# Fitting a minibinder to the end of a pentapeptide repeat protein

The surface this binder covers lies at the C-terminal end of the target sequence, where loops present several leucines and a tryptophan among small and polar residues. The target is a pentapeptide repeat-containing protein from Anaerotruncus colihominis, or possibly one domain of it.

Target sequence: MNILDILDKHAAWLRGEPEGVKADLTGANLTGADLTGANLSGANLSKANLSGANLSGANLSGANLSKANLSGANLTGAHLSKADLSKADLSEANLSWA

The starting minibinder, 73 residues long: DDPYPYVLRIYDAEDGELLAEARLSEKRADENAASLARSESNERSATADELASDPNAVAVFESDDFVFVIYRQ

Backbone model:
């Protein structure tokens, strides 16, 4: 999986460009990934393993995080407005945002 | 001697649906409670008010479209 390529195409999709592809990271193994500041707005992350991932400052607005493993993830400053967190595991996640 | 004596529950602020549940150490519960208190709006939904009436709720915060409730087990 090339996460940078996925994110690049996702950004194009958010801009409405014809080559854009909405990020589909369903069930992806993103354990410990550095996703600091990533724009994942509207992305499909259902069932993804994000345990220990760094999502600080990430835009997760409207993202599908249902059943995702976010245990120990760093979500400081992340934007979660309208995200689907149904059945996600947030044990020990860092939710420090101001 | 439970290393995770707190439970965080996340509810939909509009309809009160329980969305997620997590176990927290005392340190993480304190850190998350302090942060959520800083980001909480000065206006609460009816969902947050109802959940705050639970005597087992240690802390209740509303942020974004969610109500966060921390309980001690």
């Amino acid at each position: 999986m090339n996460i940078l390529d996925i994110l690049d195409k996702h950004a194009a999709w958010l801009r409405g460009e014809p080559e854009g592809v909405k990020a589909d990271l369903t069930g992806a193994n993103l354990t410990g990934a550095d996703l600091t500041g990533a724009n994942l707005s509207g992305a499909n992350l259902s069932k993804a393993n994000l345990s220990g991932a760094n999502l600080s400052g990430a835009n997760l607005s409207g993202a599908n995080l249902s059943k995702a493993n976010l245990s120990g993830a760093n979500l400081t400053g992340a934007h979660l407005s309208k995200a689907d967190l149904s059945k996600a595991d947030l044990s020990e996640a860092n939710l420090s945002w101001a | 001697d439970d290393p995770y004596p707190y439970v965080l529950r996340i509810y939909d602020a509009e309809d009160g649906e329980l969305l997620a549940e997590a176990r927290l150490s005392e340190k993480r519960a304190d850190e998350n409670a302090a942060s959520l208190a800083r980001s909480e709006s000065n206006e609460r939904s009816a969902t947050a008010d109802e959940l705050a009436s639970d005597p087992n709720a240690v802390a209740v915060f509303e942020s974004d479209d969610f109500v966060f409730v921390i309980y001690r087990q």

Below, residues numbered 80 and above belong to the target, and all others to the binder. At the start, the binder's second strand makes backbone hydrogen bonds with target K87 and E92, its first helix lies along E92 to W97, and its fourth strand sets aromatic rings against L80, L85 and W97.

All structures and binding outcomes here are computed predictions, not measurements. Each variant is built on and compared with the baseline, the best design so far.

## The helix and fourth strand

What does F68→Y do on the fourth strand? Predicted binding is essentially unchanged, so the baseline stays. The phenylalanine rests against target W97, whereas the tyrosine, with its added hydroxyl, finds no lasting partner. That ring contact appears dispensable.

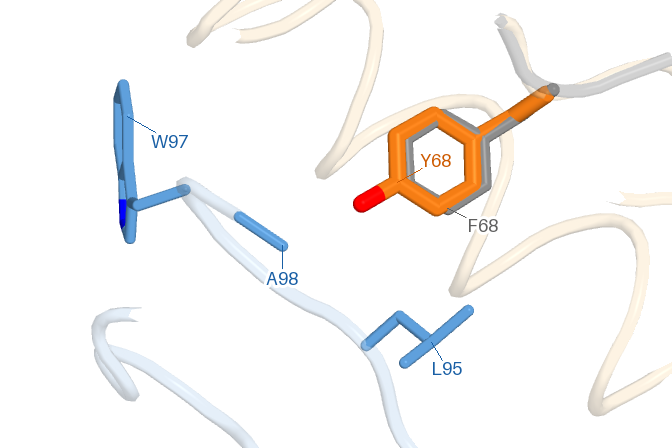
F68→Y near target L95, W97 and A98, with the old side chain gray, the new one orange and target residues blue. In every panel, a dashed line is a polar contact in that particular model; a bond that most other predictions lack is treated as absent in the text.

What if F68→Y comes with Y4→R in the N-terminal loop and S35→V in the helix? The combination is computed to be unfavorable and is dropped. In the baseline, Y4 leans on target E92, while S35 touches S96 and hydrogen-bonds to the W97 backbone. Valine's side chain cannot make that bond, but the variant has no reliable placement on the target, leaving the cause uncertain.

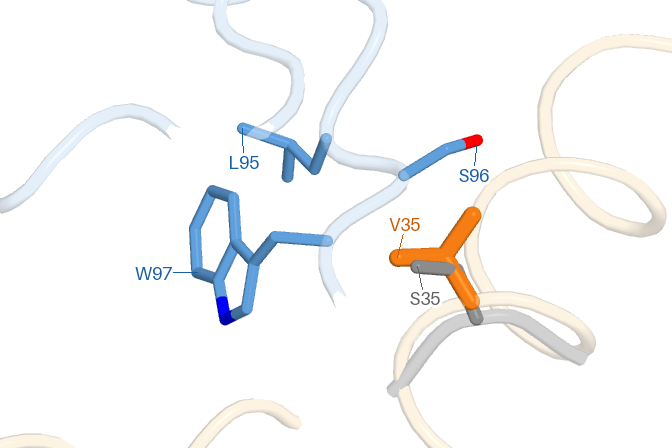
S35→V overlaid on the earlier design's pose, with target L95, S96 and W97.

How does F68→Y fare alongside S35→G and, on the second strand, R23→K? Predicted binding is improved, and all three enter the baseline. K23 retains the backbone bonds to target S91 and E92. G35 only grazes S96 and W97, and Y68 trades W97 for a faint contact with L95. Removing the serine side chain may let the helix settle differently, though no change can be credited individually.

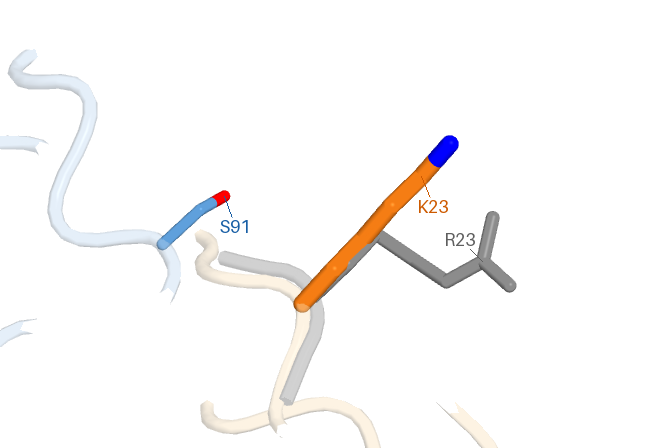
R23→K beside target S91.

What follows from combining K23→R, S39→A in the helix and F66→K on the fourth strand? This set is expected to reduce affinity and is not kept. Position 23 bonds as before. A39 still meets target W97 but lacks serine's hydrogen bond to the A98 backbone. K66 stays against L85, exchanging ring packing on L80 for bonds to the L80 and A83 backbones. Either altered site could be responsible.

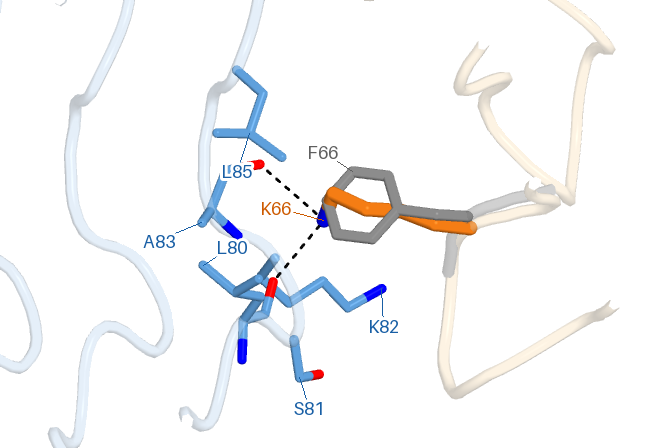
F66→K among target L80, S81, K82, A83 and L85.

## The strands facing the target's leucines

Does L24→V matter on the second strand? It is predicted to be harmful, so leucine stays. Both residues merely brush target E92, and the contacts do not explain the difference.

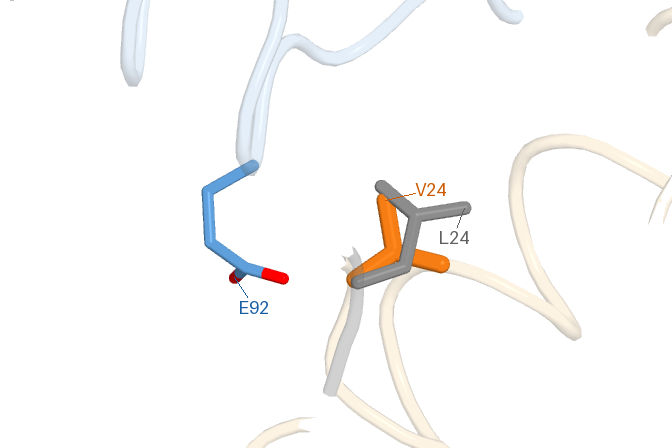
L24→V next to target E92.

How about I10→F on the first strand? Predicted binding is reduced, and the baseline keeps isoleucine. I10 just reaches target L85 and L90, while phenylalanine presses against both and adds L95. The rigid ring may crowd the space between the proteins, a reminder that extra hydrophobic contact need not mean a better fit.

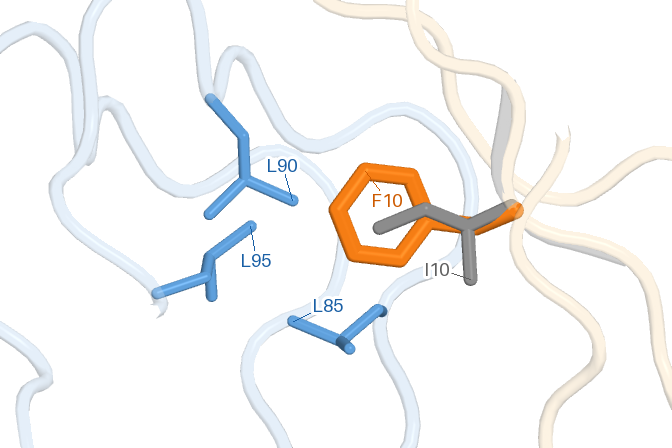
I10→F with target L85, L90 and L95.

What happens when A22→G removes a methyl group from the second strand? The change is expected to enhance affinity and joins the baseline. Alanine sits against target L90, whereas glycine only skims D89, L90 and S91. Meanwhile, binder I10 settles onto L90, and A20 onto L85 and A88. The methyl may have acted as a spacer, holding those neighbors away from the target.

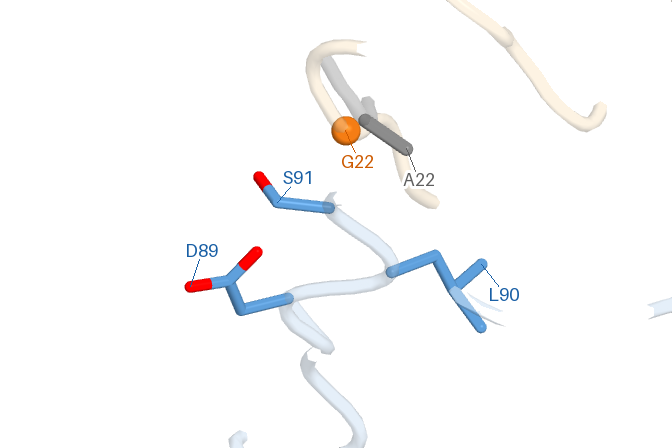
A22→G opposite target D89, L90 and S91.

What does F66→K do alone? It is predicted to be harmless, but with no clear gain it is not adopted. Lysine again gives up packing on target L80 and bonds to the L80 and A83 backbones, while staying against L85. Its hydrocarbon stem and hydrogen-bonding tip together seem to compensate for the ring.

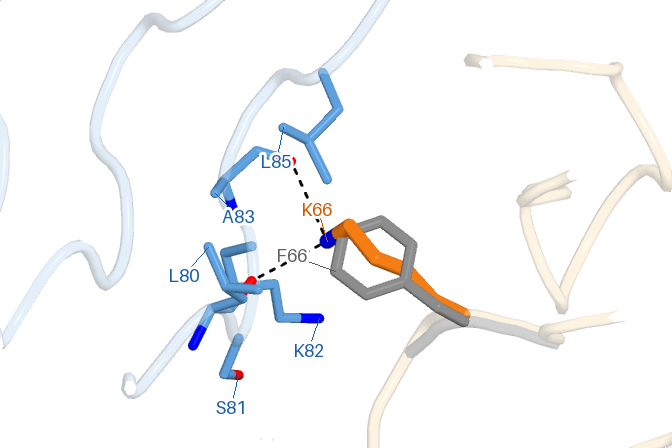
F66→K beside target L80, S81, K82, A83 and L85.

## The loops and neighboring strands

How do the loop changes S25→F, D64→H and D65→Y work out together? They are computed to be unfavorable and are discarded. F25 retains the backbone bond to target E92 but replaces serine's side-chain bond with packing. H64 loses hold of S81, and Y65 touches S81 and K82 without bonding to the K82 backbone. Binder S39 also slips off W97. Trading hydrogen bonds for bulk plausibly suits this polar surface poorly.

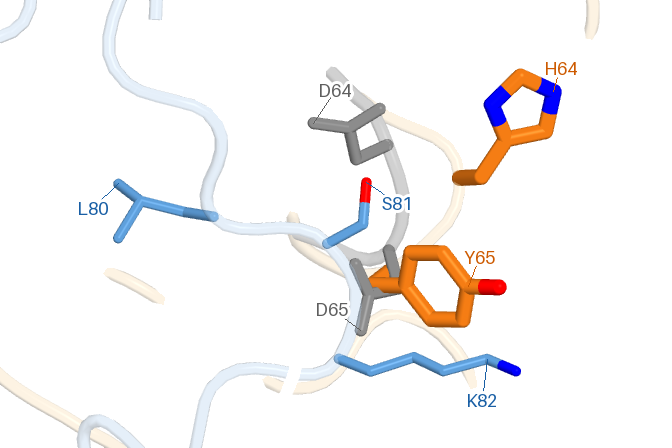
D65→Y and D64→H near target L80, S81 and K82.

What comes of L8→V, L19→F and S63→V, spread across the first three strands? Predicted binding is reduced, leaving the baseline in place. V8 rests on target L95, which leucine only grazed, and F19 adds L85 while keeping its backbone bond to K87. V63 loses serine's bond to the A98 backbone and has no stable target contact. The added packing apparently falls short, but the cost cannot be assigned to one change.

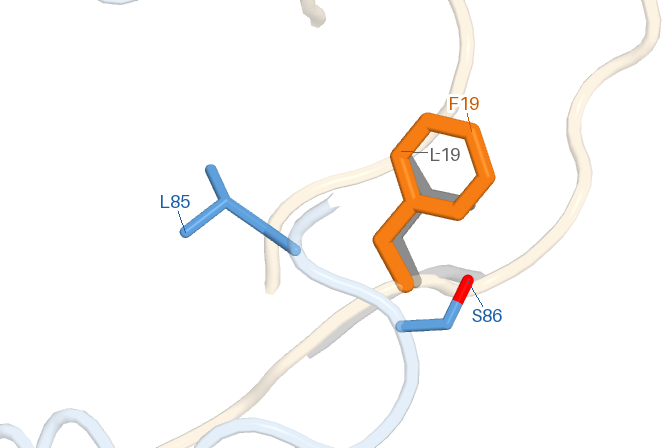
L19→F alongside target L85 and S86.

Does K23→R make a difference by itself? Predicted binding stays about level, and lysine remains. Both residues bond to target S91 and E92 through their backbone, which probably explains the tolerance. Binder L8 and A20 gain contact with L90 to no clear benefit. Since K23→R and F66→K are each neutral alone, S39→A becomes the suspect in their earlier trio, although the baseline has since changed.

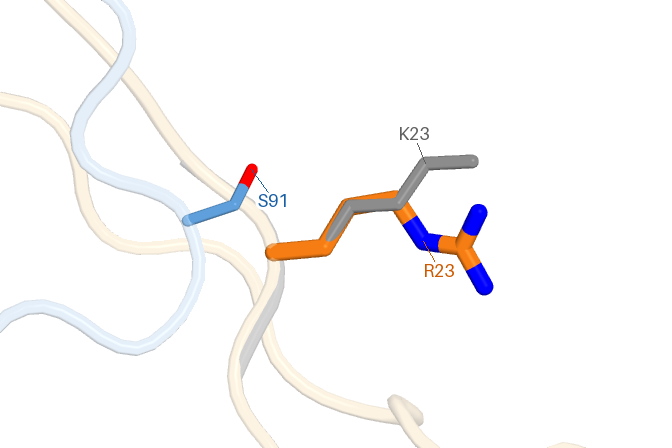
K23→R next to target S91.

What about putting a polar side chain on the second strand with L24→T? It is predicted to be harmless, without displacing the baseline. Leucine's faint contacts with target L90, E92 and A93 shrink to E92 alone, and binder A20 gains L90. Threonine is shaped much like valine, which fared worse on an earlier baseline, so size alone cannot explain this position.

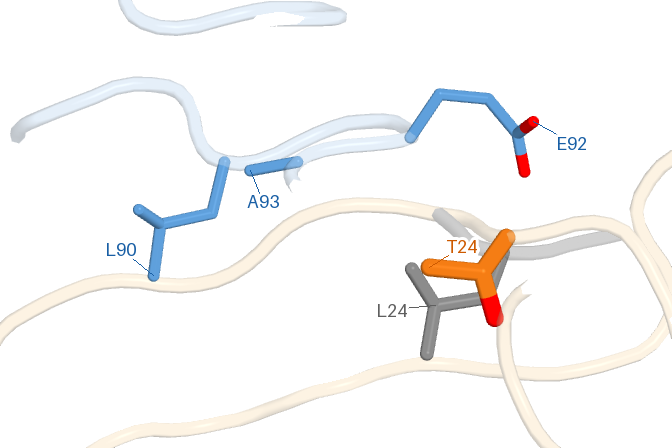
L24→T with target L90, E92 and A93.

How does the first strand take L8→Q? The change is computed to be neutral and is not carried forward. Where leucine lightly touches target L90 and L95, glutamine lies against both and bonds to the L90 and A93 backbones. Binder A20 also gains L90. In the helix, however, E31 loses its backbone bond to target S96 and R38 leaves W97, so gains and losses may cancel.

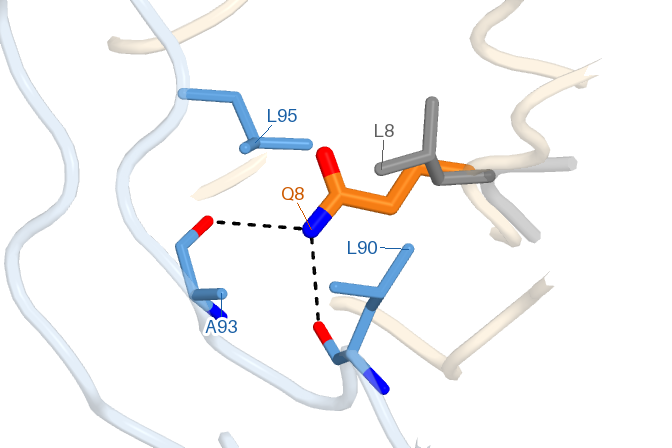
L8→Q among target L90, A93 and L95.

And S63→I on the third strand? This change is predicted to be helpful and becomes part of the baseline. Serine's hydrogen bond to the target A98 backbone gives way to a glancing contact, while binder L8 comes to rest on L90. A small shift in seating may outweigh the lost bond. That also makes the same loss an incomplete explanation for the earlier variant containing S63→V.

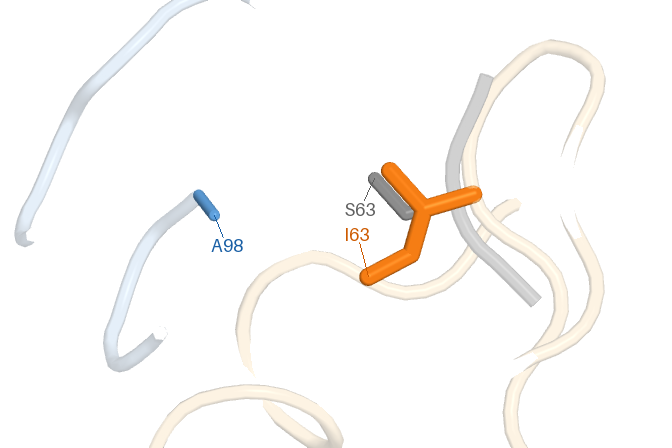
S63→I beside target A98.

What does isoleucine do in the nearby loop, as D65→I? It is expected to reduce affinity, so aspartate stays. D65 nestles against target S81 and K82 and hydrogen-bonds to the K82 backbone, whereas isoleucine scarcely reaches K82. This spot seems to prefer a side chain that can accept that bond.

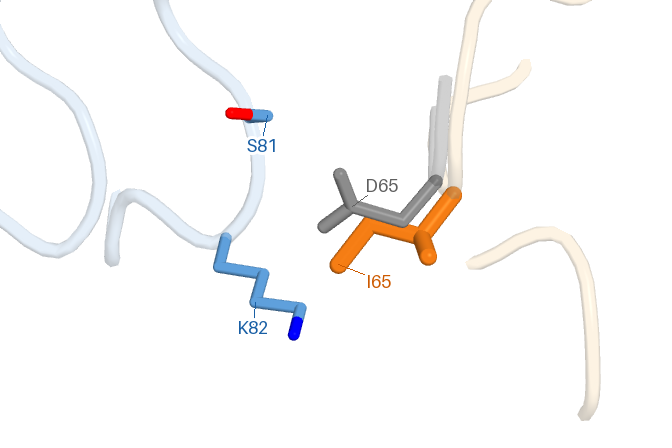
D65→I near target S81 and K82.

## Along the second strand and helix

What is the effect of P3→A in the N-terminal loop, E21→R on the second strand and A33→I in the helix? The trio is computed to be favorable and forms the new baseline. Positions 3 and 33 have no consistent target contact before or after, and position 21 keeps its backbone pairing with target L90. Elsewhere, binder Y68 gains L95, while L8 loses its packing on L90 and D65 its packing on K82. These shifts offer no clear explanation.

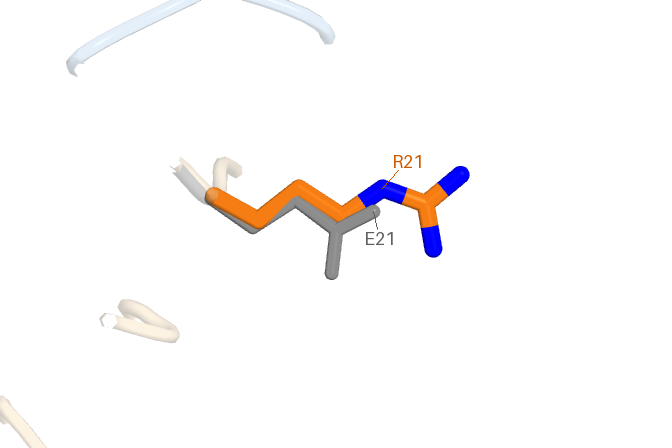
E21→R, with no target residue close enough to be drawn.

How do K23→M, the helix change L36→V and F66→L fare together? Predicted binding is sharply reduced, and none is kept. M23 preserves the backbone bonds, but position 36 moves from target L95 to W97, and L66 only brushes L80 and L85, where phenylalanine sat firmly. Binder L8 gains L95 and D65 regains K82. Poorer coverage of the target's leucines by the smaller side chains is a plausible cause, though the changes are not separated.

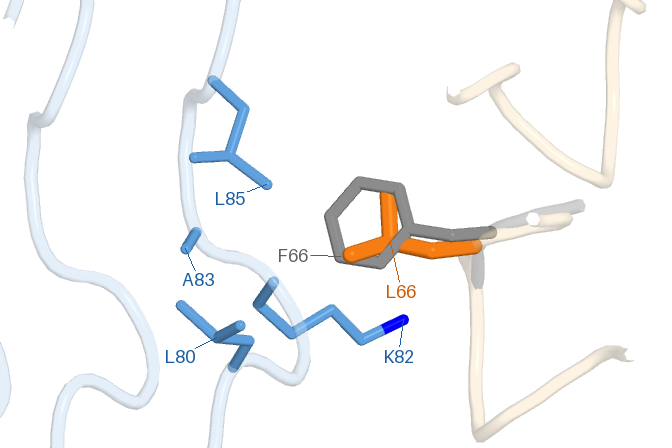
F66→L with target L80, K82, A83 and L85.

What about the chemically modest set A20→S, L24→I and D65→E? It is predicted to be harmful, and the baseline holds. I24 and E65 reproduce their predecessors' contacts, but S20 keeps only target A88, losing L85, and binder N32 stops packing against L95. A hydroxyl may be ill suited to the nonpolar patch beside position 20, though the other changes could contribute.

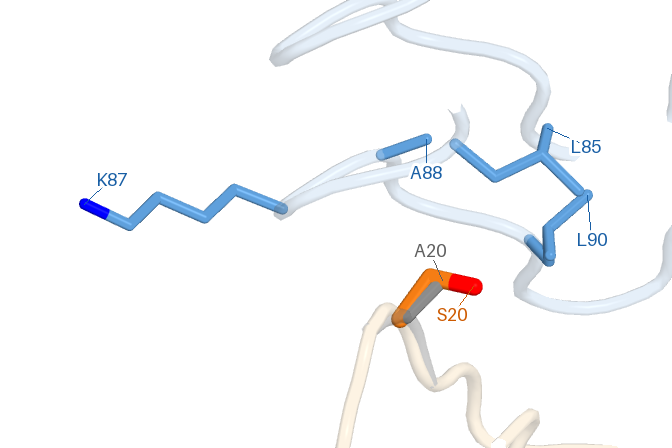
A20→S opposite target L85, K87, A88 and L90.

What happens with L24→K, S25→Y and R28→W, spanning the turn from strand to helix? They are expected to reduce affinity greatly and are left out. In the baseline, L24 grazes target L90 and E92, S25 and R28 both hydrogen-bond to E92, and R28 also lies against N94. The variant cannot be placed with confidence, so its contacts are unknown, but large rings could well disrupt this polar network.

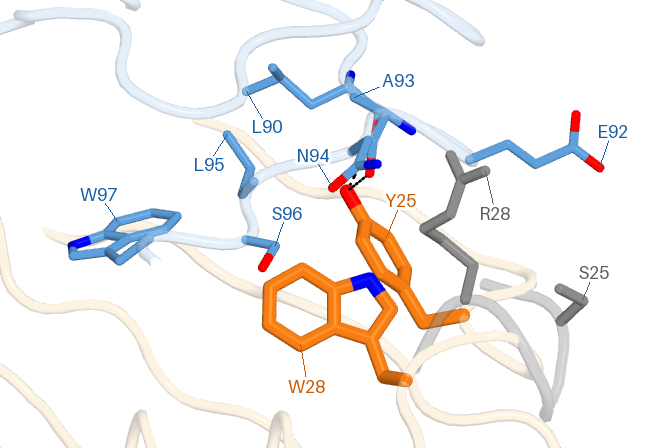
R28→W and S25→Y with target L90 and E92 through W97.

## What this target wants from a binder

The best design overall carries P3→A, E21→R, A22→G, R23→K, A33→I, S35→G, S63→I and F68→Y. Its predicted binding is greatly improved over the start, and its interface is modelled with confidence.

Its sequence: DDAYPYVLRIYDAEDGELLARGKLSEKRADENIAGLARSESNERSATADELASDPNAVAVFEIDDFVYVIYRQ

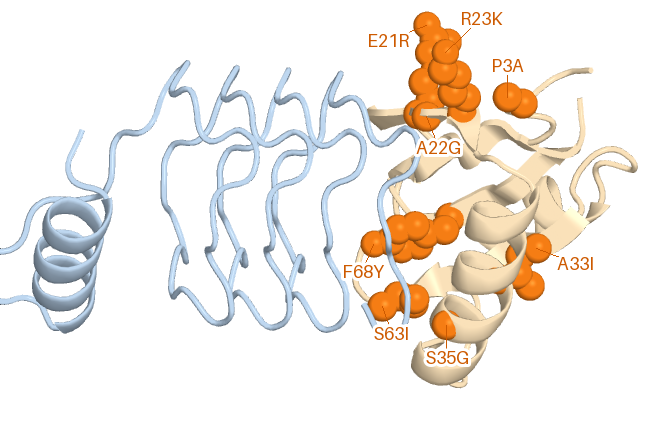
The whole complex, with the target pale blue, the binder pale orange and side chains that differ from the start as orange spheres.

The predictions favor a binder whose second strand pairs with the target's backbone, joining positions 19, 21 and 23 to target K87, L90 and E92. These bonds survive several side-chain swaps, and lysine and arginine serve about equally at 23. Close fit seems to matter more than bulk, with glycine preferred over alanine at 22 and isoleucine over phenylalanine at 10. Alanine at 20 and glycine at 35 fit that picture, though neither is tested alone. At 63, isoleucine is favored over serine, perhaps indirectly.

The target's leucines are covered by hydrophobic surfaces: binder I10 on L90, L36 and Y68 on L95, and F66 on L80 and L85, where lysine is a tolerated substitute. Around them, the predictions favor polar side chains that satisfy the target's exposed groups, with S25 and R28 at E92, N32 at the A93 and L95 backbones, S39 at the A98 backbone and D65 at the K82 backbone.

The clearest things to avoid are phenylalanine at 10, valine at 24 and isoleucine at 65. With less certainty, because the changes come in groups, the predictions also argue against shrinking both 36 and 66, and against replacing the polar partners of target E92 with aromatic rings.